Mutating a minibinder against a FeoA-like protein

The target is the ferrous iron transporter FeoA-like domain-containing protein from Desulfobulbales.

Target sequence: MHCCCGTERKGTGLSSSFPLAFAGEGEKVKIVFFRGGAVMRERLLSMGICPEDEIVIVQKHDGGAVLVAREGNRVALGGGMAHKINVIRC

Starting binder sequence: SMEEELFALLPEYLRRGFSKLSPTAQKIAVELLEKASIPGEFFELLLDRSNKAEDEGDAETVAAAEALLAAFSRFHTKVIKPAYEAAQ

Folding the sequences together gives this model.
Amino acid sequence: MHCCCGTERKGTGLSSSFPLAFAGEGEKVKIVFFRGGAVMRERLLSMGICPEDEIVIVQKHDGGAVLVAREGNRVALGGGMAHKINVIRC
Amino acid sequence: SMEEELFALLPEYLRRGFSKLSPTAQKIAVELLEKASIPGEFFELLLDRSNKAEDEGDAETVAAAEALLAAFSRFHTKVIKPAYEAAQ
Repeated sequence: MHCCCGTERKGTGLSSSFPLAFAGEGEKVKIVFFRGGAVMRERLLSMGICPEDEIVIVQKHDGGAVLVAREGNRVALGGGMAHKINVIRC
Repeated sequence: SMEEELFALLPEYLRRGFSKLSPTAQKIAVELLEKASIPGEFFELLLDRSNKAEDEGDAETVAAAEALLAAFSRFHTKVIKPAYEAAQ
């Protein structure tokens, strides 16, 4: 298992995690865990949004909604989801 | 502290978005403003309330919490983040 920078170690990344809704445009981040309940988690997984995925914030909208790119595909995440996806910076 | 000073600004910021808040969202906001002392605590309490509402299937409260999370995100972007950047 590798960190989002393509190197090495498991570690302390969870201590620096923060909500995706607070990430800046252009940032590359890695998804570390979800804070929502089972319904939210199933919804995110059905959209192809998984822990360990590396994504780039393409656009932010007022209120925390984001458009992200994952492997060239764009996914729109509403504020209700983006506040409950915890990420680390790459 | 800076966190307490920033938190003192949150009630007016939420009031500016009053027309967008349902009566349910307004009640939750007042409740959480009374419980929290800093912006991070307000955010965490709001997430907890949102998760509880989802687990209970309470769609009205889920929608209210989402509206408040959106308002808090605007406050974070326009007030909290710049304040921390200016303090560096």

Nothing here is measured; all structures and effects on binding are predictions.

The first mutant combines F43Y in binder helix 3 with H76Y in helix 4, and is a better predicted binder than the start. Y43 still lies against target P19, F22 and H83, and adds a hydrogen bond to H83. Position 76 stays on target F22, while binder L47 slips off target R35. The hydroxyl of Y43 is a plausible source of the gain, though neither mutation is tested alone. This mutant becomes the parent, the design on which further mutations are made.

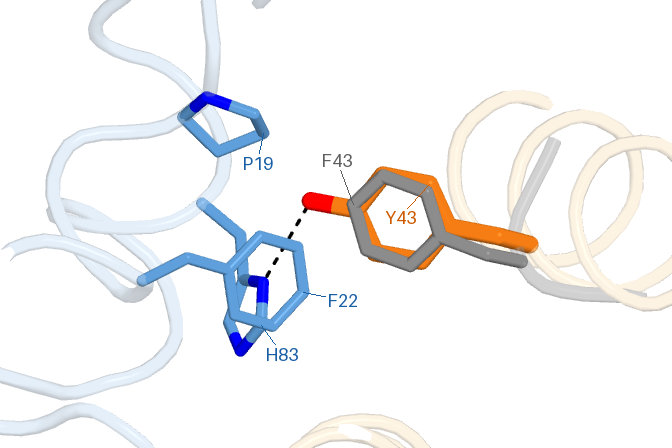
F43Y beside target P19, F22 and H83, with the old side chain gray, the new one orange and target residues blue. Here and below, any dashes link polar atoms that lie close in one sampled model; the text counts only contacts that most of the models share.

E54I with R74V leaves predicted binding about the same, so the parent stays. Binder position 54 trades a salt bridge with target K84 for nonpolar contact with target V39, and position 74 gives up only a glancing touch on target G63. Binder N51 also loses its hydrogen bond to the target R35 backbone, and binder A70 leaves G63. The new packing may offset these losses.

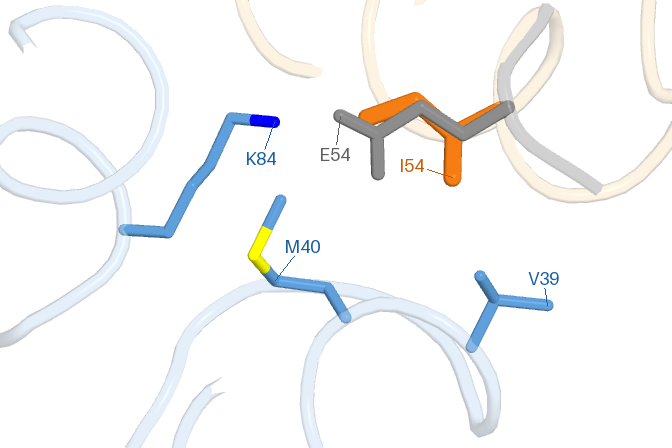
E54I with target V39, M40 and K84.

E66K plus Y76W is predicted to weaken binding greatly. Position 66 only grazes target G80 with either charge, and tryptophan rests on target F22 as tyrosine does. Binder L47 loses contact with target K84, but the contacts do not readily explain so large a drop.

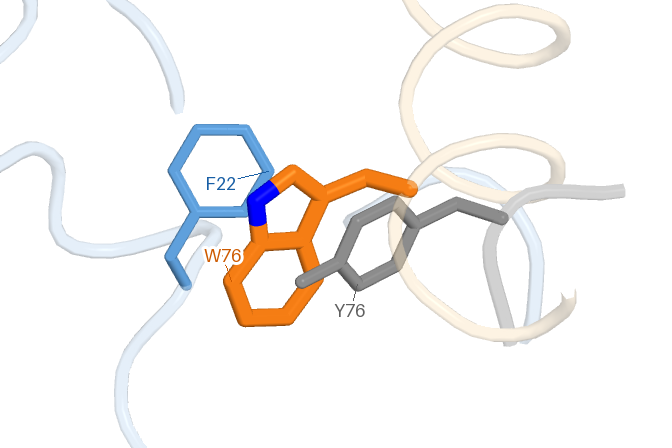
Y76W with target F22.

L47F and Y76E give a far poorer predicted binder. In the parent, L47 sits against target H83 and K84, and Y76 against target F22. The mutant cannot be placed reliably on the target, so its contacts are unknown. Replacing an aromatic ring with a charge beside nonpolar F22 could be costly, as could the extra bulk at 47.

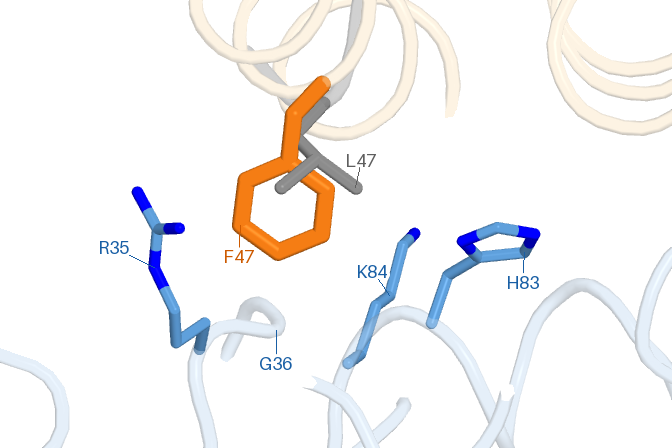
L47F with target R35, G36, H83 and K84.

For D55Q with F72L, the predicted effect is strongly negative. Binder D55 only brushes target G37, A38 and V39, whereas F72 leans on target F22. Neither replacement keeps a steady contact, and binder N51 comes away from target G36. The likelier cause is that the smaller leucine fails to cover F22, although the pair does not isolate it.

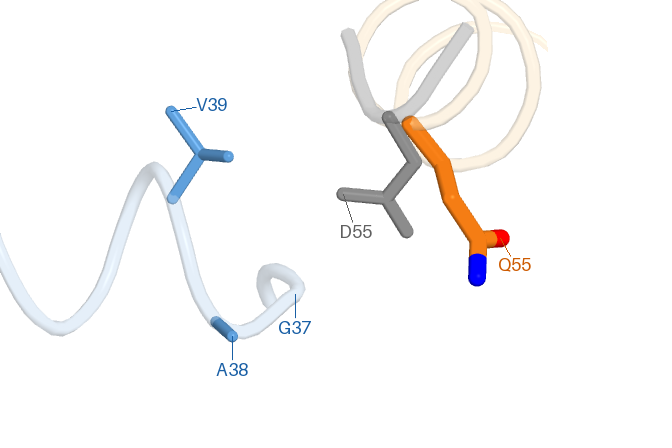
D55Q with target G37, A38 and V39.

Combining N51H and A70I is predicted to weaken binding sharply. Binder N51 hydrogen bonds to target K84 and the R35 backbone, while histidine merely skims target G36. I70 keeps the alanine's contact with target G63, and binder L47 loses K84. The bulkier histidine ring probably cannot reproduce the bonding geometry of the short amide.

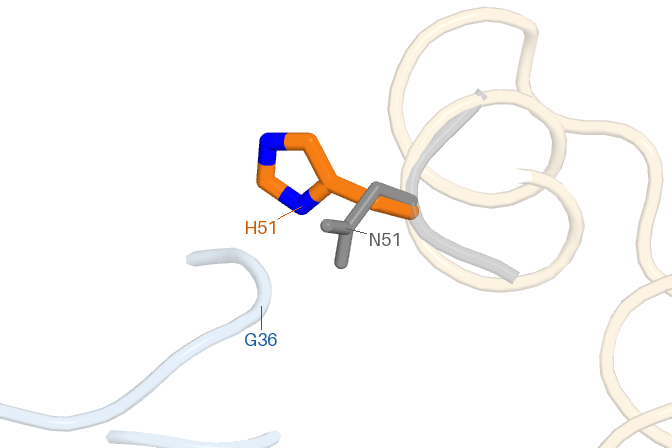
N51H near target G36, with the old binder laid onto the new pose.

The S50Y, S73Q mutant is a poorer predicted binder. Q73 moves from target G63 to A21 and F22, hydrogen bonding to the A21 backbone. Y50 lies against target G80 and K84 but lacks the serine's hydrogen bond to K84. Nearby, binder L47 loses K84 and binder N51 loses target R35 and G36, suggesting that a large ring at 50 displaces its neighbours.

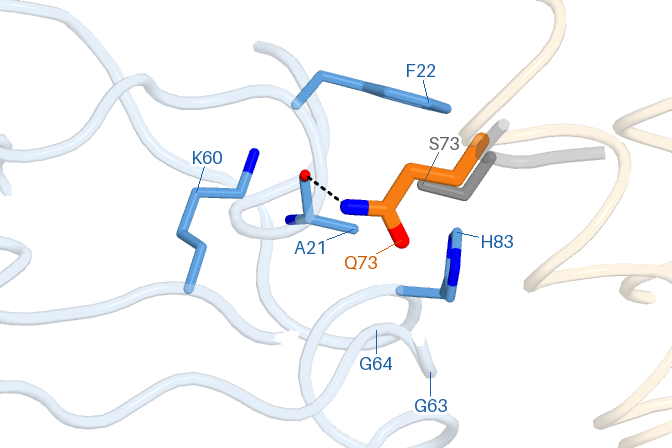
S73Q with target A21, F22, K60, G63, G64 and H83.

Y43M together with Y76H has a large negative predicted effect. Methionine still covers target P19 and F22, but neither touches nor hydrogen bonds to target H83. H76 remains on F22, and binder L47 regains target R35. Losing the hold on H83 looks like the main cost, though both mutations may contribute.

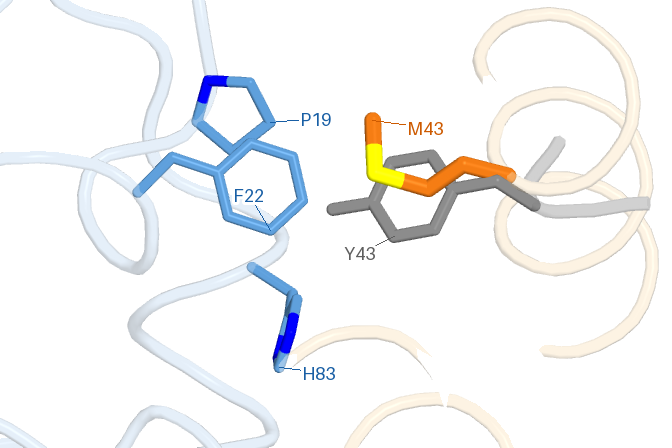
Y43M with target P19, F22 and H83.

S50W with S73T is predicted to weaken binding. T73 keeps target G63 and adds contact with target F22 and a hydrogen bond to H83. W50, however, behaves much like Y50: it meets target G80 and K84 without the hydrogen bond, and binder L47 and N51 lose the same contacts as before. That repetition points to bulk at 50 as the problem.

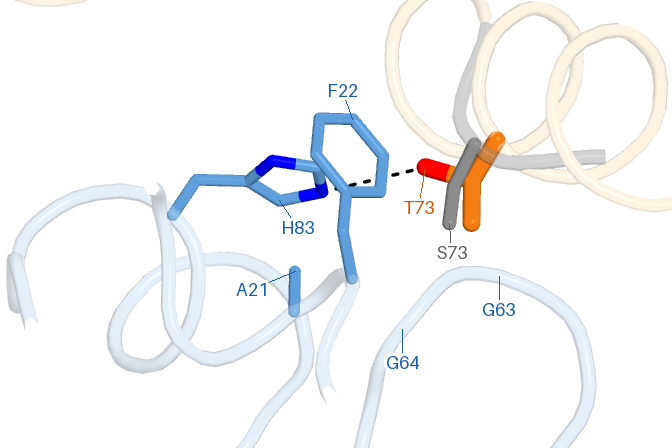
S73T with target A21, F22, G63, G64 and H83.

S73Y with Y76H is predicted to strengthen binding, and this mutant becomes the parent. Where serine touches only target G63, Y73 spreads across target F22, G63, G64 and H83 and hydrogen bonds to K60. Glycines leave the backbone exposed, which may give a flat ring room to settle. Binder A70 loses G63, while H76 stays on F22. Since Y76H appears here too, the earlier drop with Y43M more likely comes from the methionine.

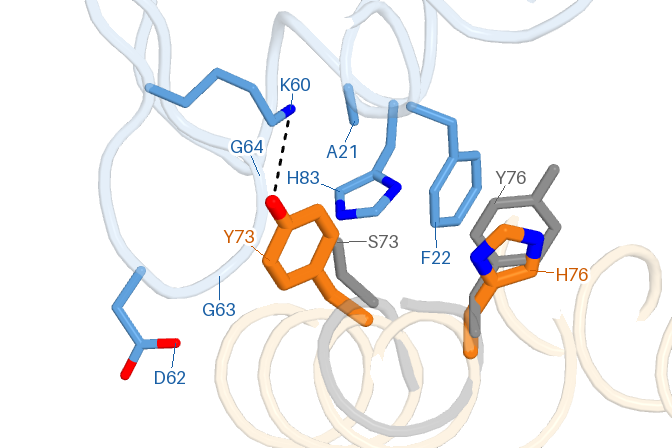
S73Y and Y76H with target A21, F22, K60, D62, G63, G64 and H83.

With E44K and D55N, the predicted effect is negative. Binder E44 forms a salt bridge with target R35, and lysine puts a positive charge next to that arginine instead. Position 55 remains at the fringe, near target G37 and A38. Turning attraction into repulsion is the simplest explanation.

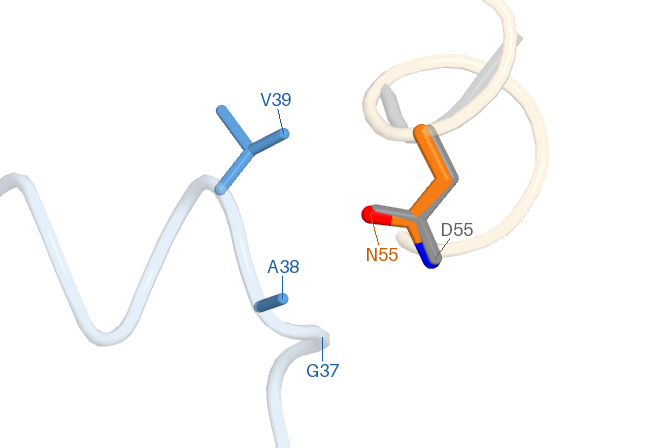
D55N with target G37, A38 and V39.

N51D plus Y73H makes a better predicted binder, and both mutations pass into the new parent. Aspartate is about the size of asparagine, but its charge allows salt bridges with target R35 and K84 while it stays against G36. H73 keeps the tyrosine's packing, adds target A21, and exchanges the bond to target K60 for hydrogen bonds to the backbones of A21 and G64. Binder Y43 loses a bond to the target H83 backbone but remains hydrogen bonded to that residue. Either mutation, or both, could account for the gain.

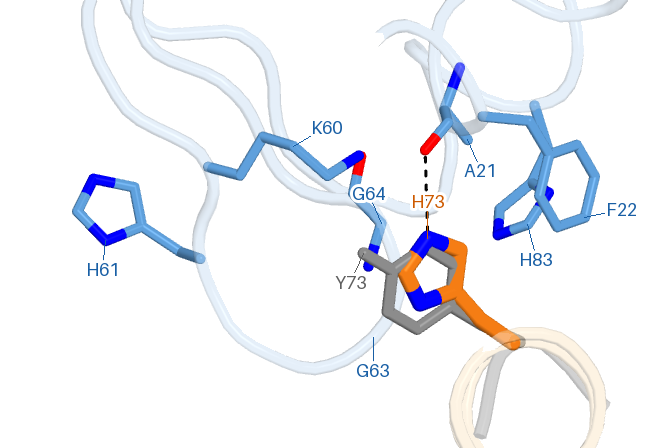
Y73H with target A21, F22, K60, H61, G63, G64 and H83.

Y43D and L69T are predicted to weaken binding severely. In the parent both residues press on target H83, with Y43 also covering target P19 and F22. No dependable bound arrangement emerges for the mutant. Small polar side chains presumably leave this ring-rich patch without a nonpolar partner.

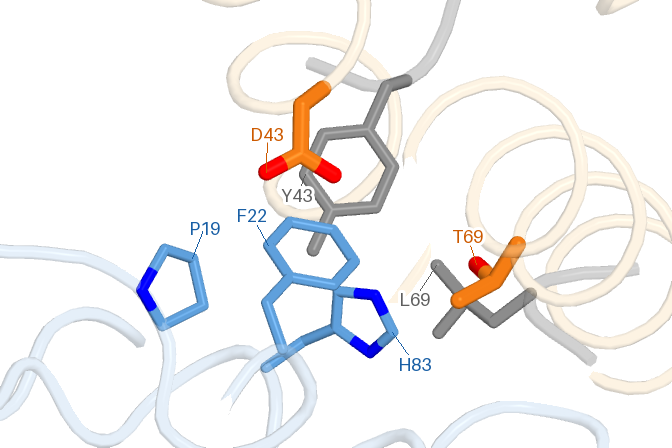
Y43D and L69T with target P19, F22 and H83.

The L47D, D51A mutant is a much poorer predicted binder. D47 takes over the salt bridges to target R35 and K84, while A51 retains only target G36. Meanwhile binder D48 loses its salt bridge to R35, and binder S50 its hydrogen bond to K84. Moving the acid by one helical turn seems to disrupt the surrounding network, and the leucine's nonpolar surface may also be missed.

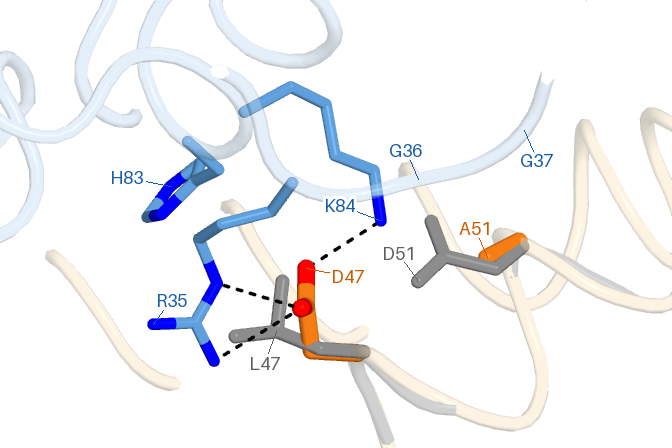
L47D and D51A with target R35, G36, G37, H83 and K84.

Pairing L47F with S50W has a negative predicted effect. Both rings reach target H83 and K84, but the binder shifts on the target. The hydrogen bond from S50 disappears, as do the salt bridges from binder D48 to target R35 and from binder D51 to R35 and K84. The added packing apparently does not repay those polar losses.

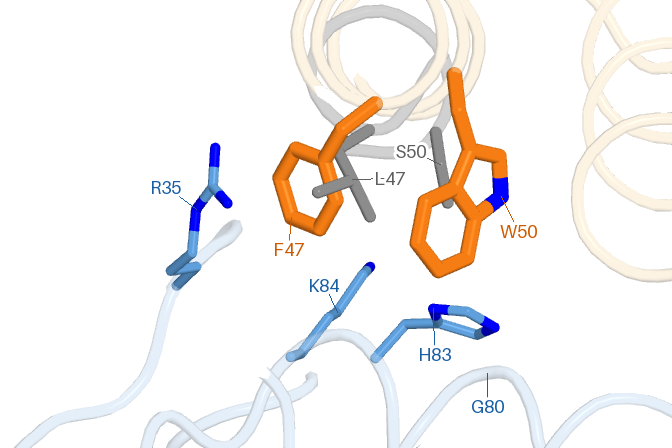
L47F and S50W with target R35, G80, H83 and K84.

E54D with Y84G is roughly neutral for predicted binding, and the parent is kept. D54 forms a salt bridge with target K84, which E54 scarcely reaches in this parent. Binder position 84 has no lasting target contact before or after. Another acid may add little when binder S50 and D51 already engage that lysine.

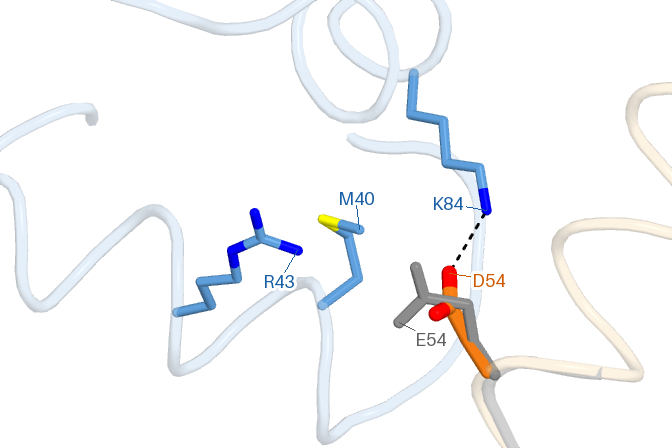
E54D with target M40, R43 and K84.

The best design overall is the parent produced by N51D and Y73H. It differs from the start by F43Y, N51D and S73H, and is a far better predicted binder with a confidently modelled interface.

Final binder sequence: SMEEELFALLPEYLRRGFSKLSPTAQKIAVELLEKASIPGEFYELLLDRSDKAEDEGDAETVAAAEALLAAFHRFHTKVIKPAYEAAQ

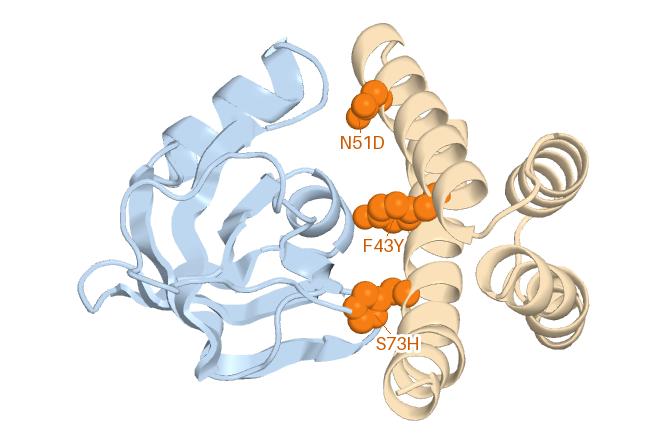
The final complex, with the target pale blue, the binder pale orange and side chains that differ from the start as orange spheres.

The predictions favor a binder that covers target P19, F22 and H83 with rings and nonpolar side chains. That means tyrosine at 43 to pack and hydrogen bond, supported by L69, F72, and histidine or tyrosine at 76. At binder position 73 they favor a ring that can hydrogen bond, with histidine reaching the backbones of target A21 and G64 in the best design.

Opposite target R35 and K84, they favor acids at binder positions 44, 48 and 51, with leucine at 47 and a small hydrogen-bonding serine at 50. The changes to avoid, all inferred from paired mutations, are large rings at 47 or 50, histidine at 51, a positive charge at 44, moving the acid from 51 to 47, tryptophan or glutamate at 76, and removing the aromatic ring at 43 or 72.